# Fitting a minibinder to a RimI-like acetylase

The binder covers two neighbouring areas of its target, a ribosomal protein S18 acetylase RimI-like enzyme from Flavobacteriaceae. The folded body of this 73-residue minibinder rests across a target helix and a nearby, partly hydrophobic patch. Its acidic tail runs past a loop of glycines and basic residues and reaches the target's strands.

Target sequence: MISIKRTNSNDLDFQKLVEALDIDLGAYYKDEKQFYGKLNNIDEIKHAVVAYDENNTPTGCGGIKAFSEDGVEVKRMFVPVEFRGKGVAKLVLEALEDWSVELGFKKCILETLKEKPYAIRFYEKNNYHIIPNFGDYVKAKNSICFAKNLK

Starting binder: QSYRIIKVGLIPSSPNPGYVIVEDDDGRRHLFPLFLNSPDRSPRARLRLAEELAERAVEALSSGDDDDDATTR

Predicted starting complex, target first:
């Protein structure tokens, strides 16, 4: 049984998962590493989620950050490869979406990498649709952006 | 799709994560971080854990249809 904790970027489990995320991102995008590394440098995330397995091992994470009056950006989503295939990412995403609704937001946006076809497929399966790149990603040639209207 | 472990290692500047390099059926190599969780293990103990996690990573990759690769910045 996977459990979910609502937390923030000061949580050590969240920080450890983000360290692994940064390595994962660096493995695929050397030419843009400085740009994406700058985008993922320590931003304060006030609303983060960590998923735990039955042994209280952290297995996945994500966070939200307000980007407009009615929208949040989903950031720092990551499930280490050894924990994939168990529905962890979907539970993390759903928890962040539910929290976004509780906070009064009407939509989620996010960015992932064009060279991550499984991530693209994951968000499409979760009812996200492609949008034009936003914010700092407008000039990021390797980024693909998505949005979802919340219920 | 099948995956073969090529190398398991530690990142010298960090007690977490470790990493695995795997090779797929097309001969392409992929690097994945491995979540060690505990920084207070010896380097030898961390490597043994990384080796165990690498086997689990191969199992996840080989069985996955729609996997949980939900990575965002």
């Amino acid at each position: 049984m996977i459990s979910i904790k609502r937390t923030n970027s000061n949580d050590l489990d969240f920080q450890k998962l983000v360290e692994a995320l940064d390595i994962d991102l660096g493995a695929y995008y050397k030419d843009e590493k400085q740009f994406y590394g700058k985008l993922n440098n320590i931003d304060e995330i006030k609303h983060a989620v960590v998923a735990y397995d039955e042994n209280n091992t952290p297995t996945g994470c994500g966070g939200i950050k307000a980007f407009s009056e009615d929208g949040v950006e989903v950031k720092r989503m990551f499930v280490p490869v050894e924990f994939r295939g168990k529905g962890v990412a979907k539970l993390v995403l759903e928890a962040l979406e539910d929290w976004s609704v509780e906070l009064g937001f009407k939509k989620c946006i996010l960015e992932t990498l064009k060279e991550k076809p499984y991530a693209i497929r994951f968000y499409e399966k979760n009812n996200y649709h492609i949008i034009p790149n936003f914010g700092d990603y407008v000039k990021a040639k390797n980024s693909i952006c998505f949005a979802k209207n919340l219920k | 799709q099948s995956y073969r472990i090529i190398k398991v290692g530690l990142i010298p500047s960090s007690p977490n994560p470790g990493y695995v390099i795997v090779e797929d059926d097309d001969g392409r190599r992929h690097l994945f971080p491995l979540f060690l969780n505990s920084p207070d293990r010896s380097p030898r103990a961390r490597l043994r854990l990384a080796e165990e996690l690498a086997e689990r990573a191969v199992e996840a990759l080989s069985s996955g249809d729609d996997d949980d690769d939900a990575t965002t910045r």

All structures and outcomes here are computed estimates of the interface and its quality, unsupported by experiment. Each mutant is made from the current lead and compared with it. Mutations always refer to the binder, and target residues are identified as such.

## 1. R73W

What happens when the arginine ending the tail becomes tryptophan?

Result: Computed binding goes down. R73 touches target L25 and hydrogen bonds through its backbone to target R76. Tryptophan keeps both partners and adds target Y29, Y36, N40 and E111, so the contacts alone do not explain the decline.

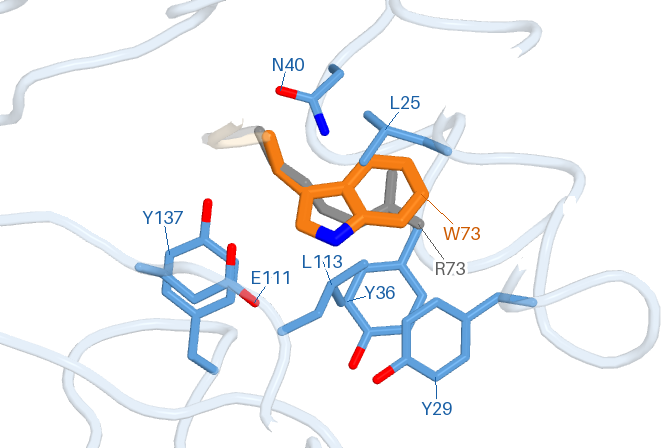
R73W near target L25, Y29 and E111, with the old side chain gray, the new one orange and target residues blue. The close-ups each come from a single predicted structure, whose polar contacts are dashed; only those that persist from model to model count as bonds in the text.

## 2. L31I, F35M, L61S

How do L31I and F35M in the third strand combine with L61S in the helix?

Result: They are expected to reduce affinity sharply, and no reliable binding position emerges. In the lead, L31 meets target A27, L61 meets target V81, and F35 nestles among target K16, L17, P58, P80 and F83. Three hydrophobic contacts change together, so none can be singled out.

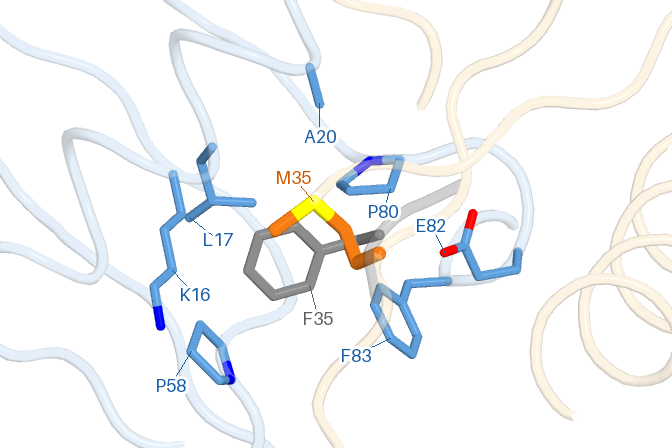
F35M among target K16, L17, P58, P80 and F83.

## 3. L31I, L34H

What if L31I is paired with L34H on the same strand?

Result: The pair is predicted to be very harmful, leaving the binder's placement uncertain. L31 originally rests on target A27, while L34 only grazes target V81 and E82. Altered branching or the more polar histidine may disturb how the strand sits.

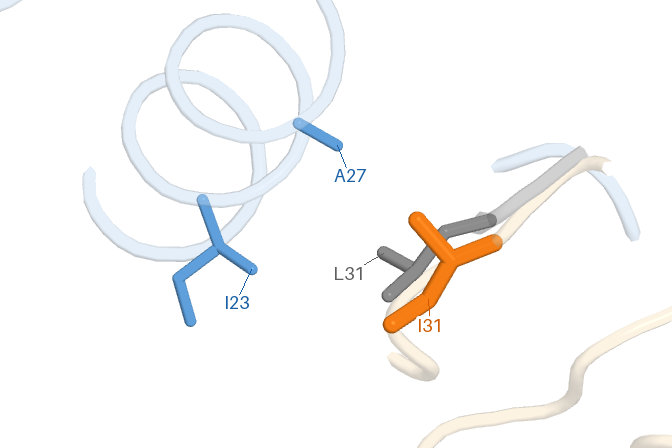
L31I beside target I23 and A27.

## 4. D69N

Does removing one tail charge with D69N matter?

Result: It is predicted to be harmless, and the lead stays. The salt bridge to target R84 becomes a hydrogen bond, while packing on target Y118 and the backbone bond to target A119 persist. The similarly shaped amide apparently suffices.

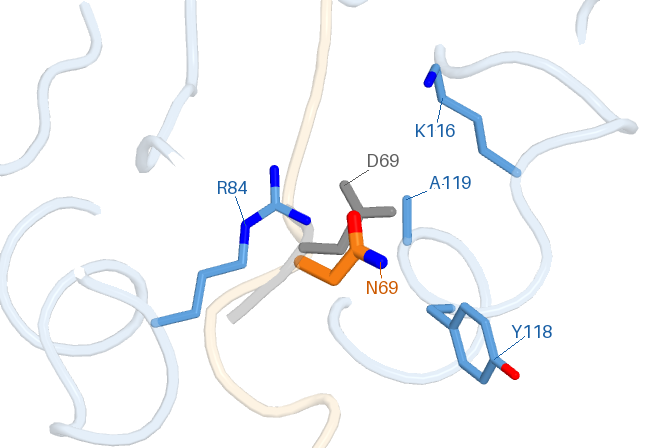
D69N with target R84, Y118 and A119.

## 5. R56Y

What does an aromatic ring do in place of the helix's R56?

Result: R56Y is expected to reduce affinity. Both side chains only brush target E82, but elsewhere binder D66 loses its salt bridge to target K125. The effect may be indirect.

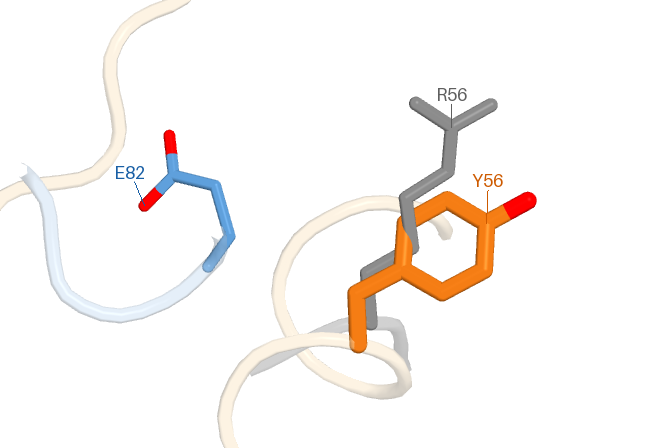
R56Y near target E82.

## 6. F32M

How does flexible methionine compare with the third strand's F32?

Result: Computed binding falls. Either residue lies against target V81, and the bridge from binder D66 to target K125 again disappears. A rigid ring may support this surface better, though the local contacts show no difference.

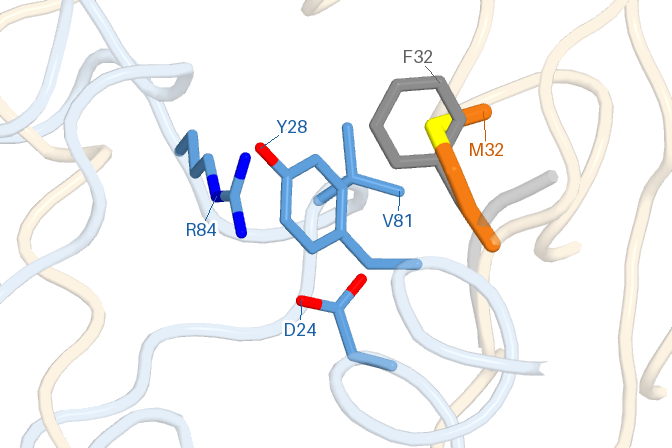
F32M with target D24, Y28, V81 and R84.

## 7. F35R

What follows when F35R puts a positive charge on the third strand?

Result: Computed binding drops steeply, with no dependable model of the complex. The phenyl ring had filled a largely nonpolar site formed by target K16, L17, P58, P80 and F83. Burying a charge there, beside a lysine, is probably costly.

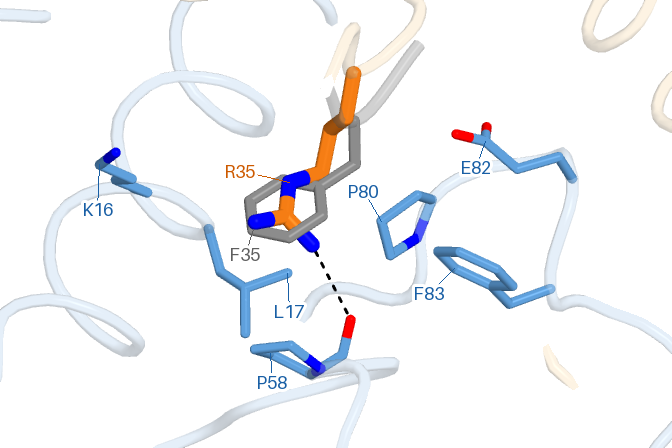
F35R among target K16, L17, P58, P80 and F83.

## 8. N16E, L61H, T72H

What comes of combining N16E in a loop, L61H in the helix and T72H in the tail?

Result: Affinity is expected to fall greatly, and the binder cannot be placed with confidence. In the lead, N16 bonds to the backbone of target K16, L61 covers target V81, and T72 bonds to the backbone of target R76 and M77. Disruption at any of these sites could contribute.

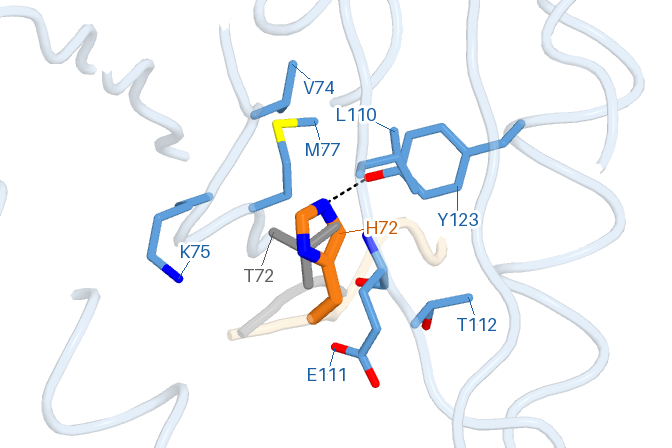
T72H near target M77, L110, E111 and Y123.

## 9. L53H

How does the helix fare with histidine replacing L53?

Result: L53H is expected to enhance affinity, and this mutant becomes the current lead. Leucine simply leans on target E82, whereas histidine also hydrogen bonds to it, plausibly a better match for a carboxylate. Elsewhere, binder N37 gains a hydrogen bond to target K16, while binder P17 and A57 lose contact with target A20 and V81, respectively.

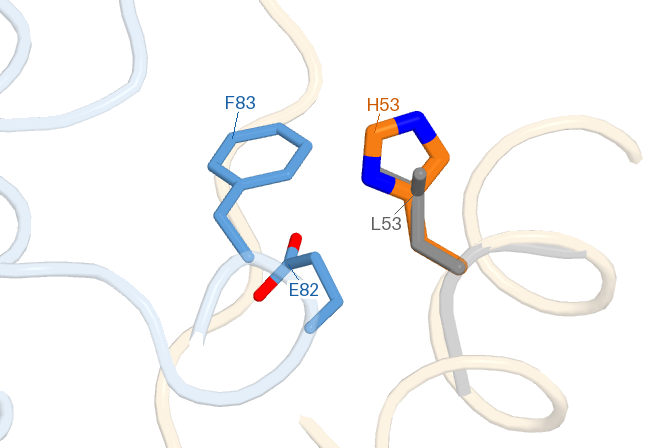
L53H beside target E82 and F83.

## 10. L31F, D65A, D68E

What if the strand mutation L31F accompanies D65A and D68E in the tail?

Result: Computed binding goes up, and all three are carried forward. The larger F31 rests against target I23, which leucine scarcely reached. Position 65 shifts from target G85 to target R84. E68 keeps hydrogen bonds to the target backbone from G85 to V88, where amide groups probably suit an acid, but loses the one to target A89.

Binder L34 now meets target E82 and binder D69 pairs with target K116, while the bridge from binder D66 to target K125 is lost. The gain cannot be assigned to one mutation.

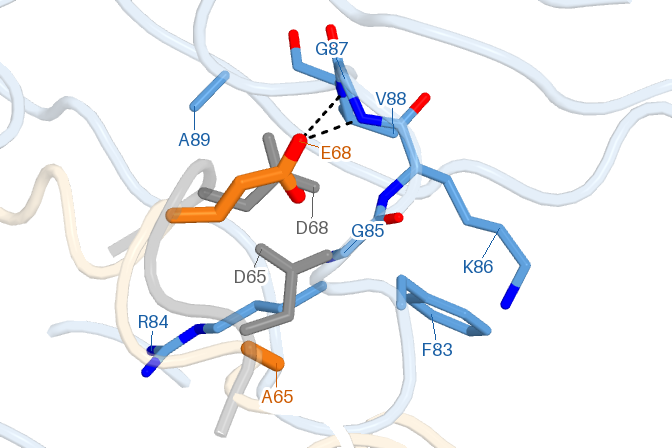
D68E and D65A along target R84, G85, K86, G87 and V88.

## 11. P33A, A70P

What happens when P33A removes a proline from the third strand and A70P adds one to the tail?

Result: The pair is predicted to be helpful and joins the current lead. A33 gives up target A20 but forms a backbone hydrogen bond to target D24, plausibly using the amide hydrogen that proline lacks. P70 retains alanine's contacts with target F122 and Y123 and adds the hydrophobic target residues M77, F78, V79 and A89. Either change could outweigh the hydrogen bonds lost to target V88 and A119.

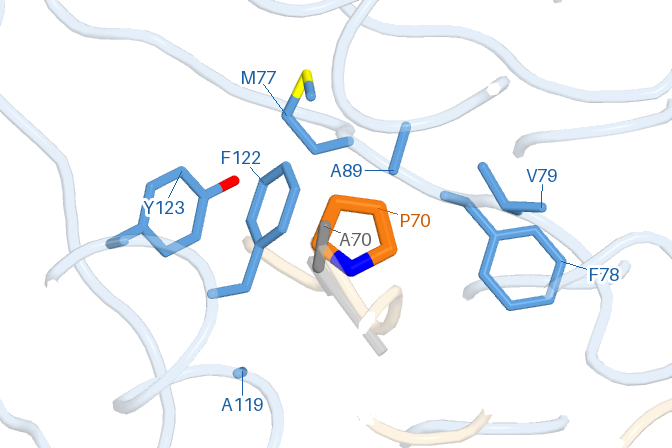
A70P among target M77, F78, V79, A89 and F122.

## 12. L34R

How does the third strand respond to arginine at position 34?

Result: L34R is expected to reduce affinity severely, and no convincing bound arrangement appears. Leucine had rested on target E82, so a positive charge might seem a natural partner. That contact does not explain the outcome, but leucine may help hold the binder's own structure together.

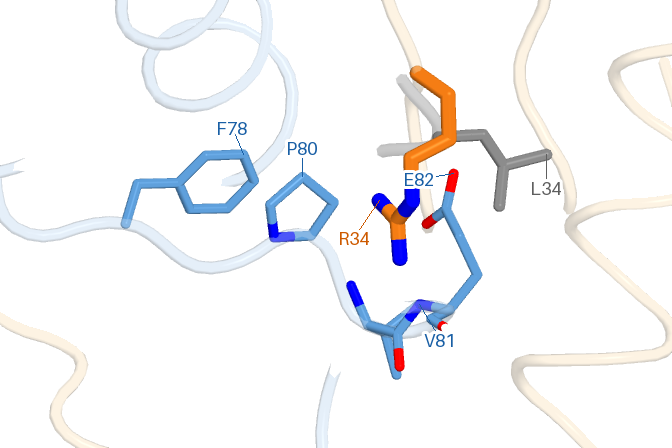
L34R, superimposed on the earlier design's pose, near target P80, V81 and E82.

## 13. H53L, P70A

What if H53L in the helix and P70A in the tail restore two starting residues?

Result: Computed binding plunges, with no trustworthy placement. The mutations remove the histidine that bonds to target E82 and the ring lying against target M77, F78 and V79. The starting binder had a defined interface with both L53 and A70, so their effect seems to depend on the other mutations now present.

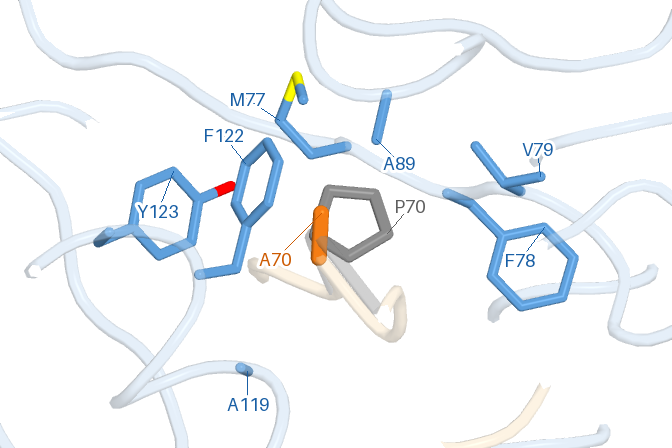
P70A with target M77, F78, V79 and F122.

## 14. T72H

What does the tail mutation T72H do alone?

Result: It is predicted to be harmless, but is not adopted. Histidine keeps the backbone bond to target M77 and trades threonine's side-chain bonds for ones to target E111 and Y123. It also reaches target V74, K75 and T112, while binder D69 and R73 lose contacts, perhaps cancelling the gain. This hints that mutant 8 suffered from its other mutations, although the lead has since changed.

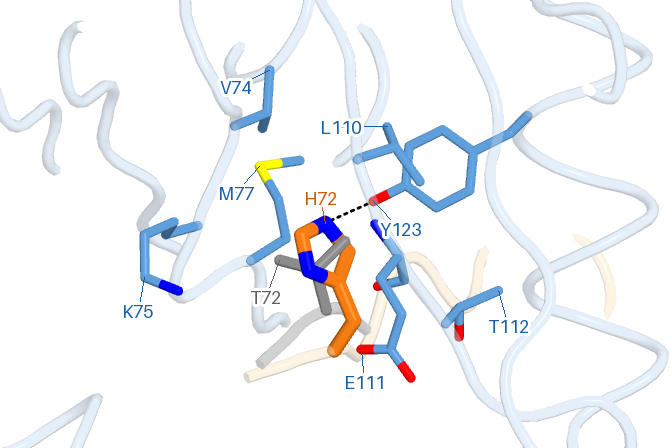
T72H among target V74, K75, M77, E111 and Y123.

## 15. A65T

Does a small polar side chain at tail position 65 make a difference?

Result: Computed binding holds about level, and A65 stays. Alanine touches target R84, whereas threonine finds no lasting partner, suggesting that this contact contributes little.

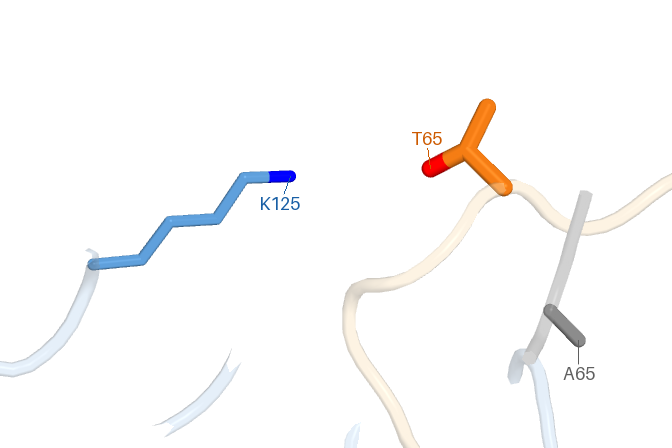
A65T, with the old binder superimposed on the new pose and target K125 drawn.

## 16. F35L, H53D, R73K

How do F35L in the strand, H53D in the helix and R73K at the tail's tip act together?

Result: The combination is predicted to be harmful. L35 occupies phenylalanine's site but no longer reaches target P58. D53 replaces a hydrogen bond to target E82 with a nearby like charge. K73 keeps the backbone bonds to target R76 but loses the salt bridge to target E111. Each is a possible cost, and none is isolated.

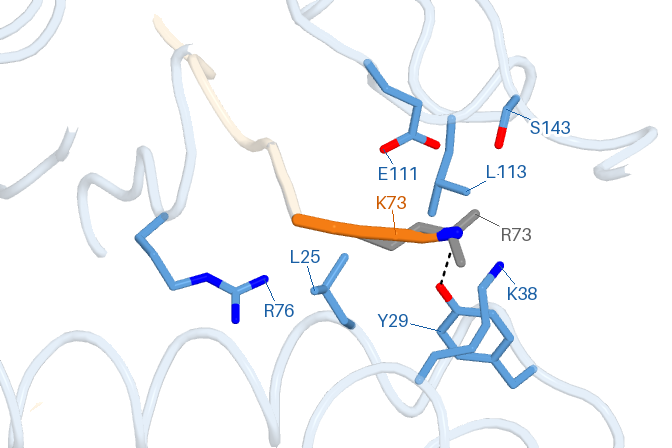
R73K near target R76, E111 and L113.

## 17. F31P, F35R, T71V

What is the effect of F31P and F35R in the third strand with T71V in the tail?

Result: A large loss of affinity is expected, and the bound position is unresolved. F35R was already very damaging alone in an earlier lead and may be enough. Proline also removes the aromatic ring on target I23 and could distort the strand, while valine removes a hydroxyl near target L25 and K116.

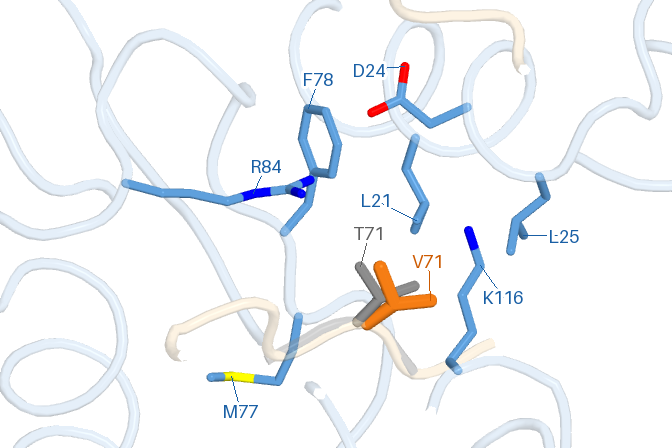
T71V with target L25, M77, F78 and K116.

## 18. S14N, R73G

What if the loop mutation S14N comes with R73G, which removes the last side chain?

Result: Predicted affinity is essentially unchanged, so the lead is kept. Asparagine bonds to target E19 as serine does. Glycine loses the salt bridge to target E111 but preserves the backbone bonds to target R76, and binder A57 regains target V81. The arginine side chain looks dispensable, unless S14N compensates.

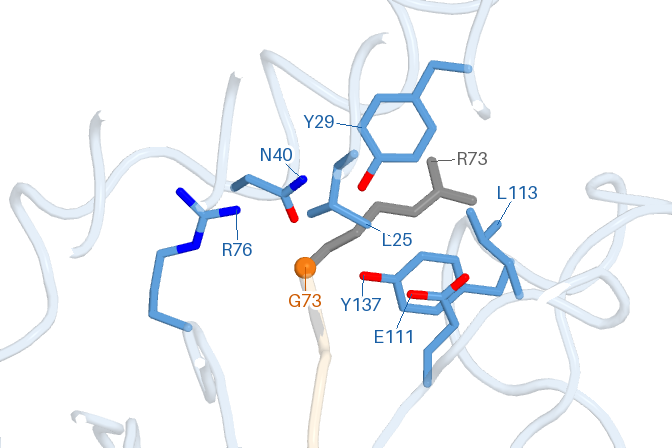
R73G near target L25, R76 and E111.

## 19. A33L

How does a larger hydrophobic residue fare at position 33 of the third strand?

Result: Computed binding goes down. Leucine adds contact with target A20 but loses the backbone bond to target D24. Binder P17 and F31 also part from target A20 and I23, respectively, suggesting that the extra bulk props the sheet away from the target helix.

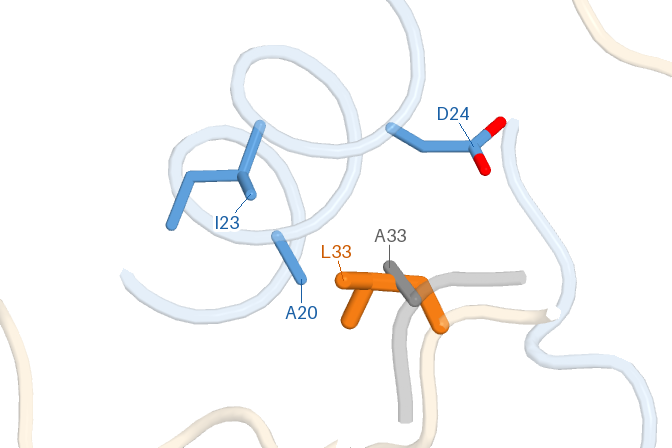
A33L against target A20, I23 and D24.

## What this target wants from a binder

The best design is mutant 11, carrying L31F, P33A, L53H, D65A, D68E and A70P. Its interface is modelled with confidence, and its computed binding is far better than the starting binder's.

Final binder: QSYRIIKVGLIPSSPNPGYVIVEDDDGRRHFFALFLNSPDRSPRARLRLAEEHAERAVEALSSGADDEDPTTR

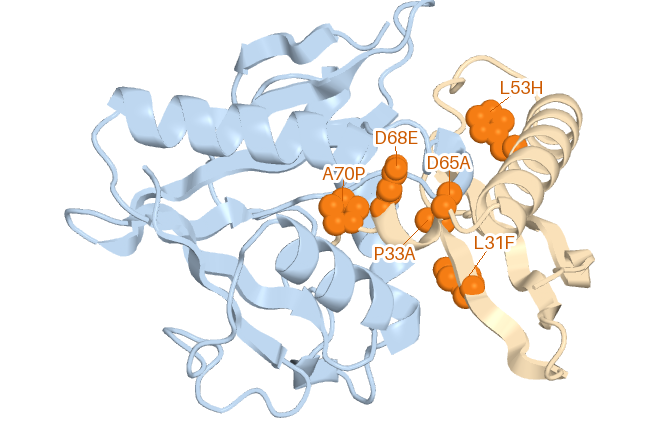
The whole final complex, with the target pale blue, the binder pale orange and side chains that differ from the start as orange spheres.

In the binder's body, the predictions favor a hydrophobic third strand: F35 in the site around target L17, P80 and F83, F32 on target V81, and leucine at 34. The best design also sets F31 on target I23 and a small A33 where its backbone can bond to target D24, though both arrived with other mutations. At helix position 53, a hydrogen-bonding histidine is favored opposite target E82.

In the tail, the favored arrangement places an acid at 68 against the backbone of target G85 to G87, proline at 70 among nonpolar side chains, and the backbone of positions 72 and 73 against target M77 and R76. Positions 65, 69 and 72 each tolerate the single substitution tried there.

The predictions argue against arginine at 34 or 35, leucine at 33, methionine at 32, tyrosine at 56 and tryptophan at 73, and probably against an acid at 53. They favor side chains that match the local space and polarity over those that merely touch more of the target.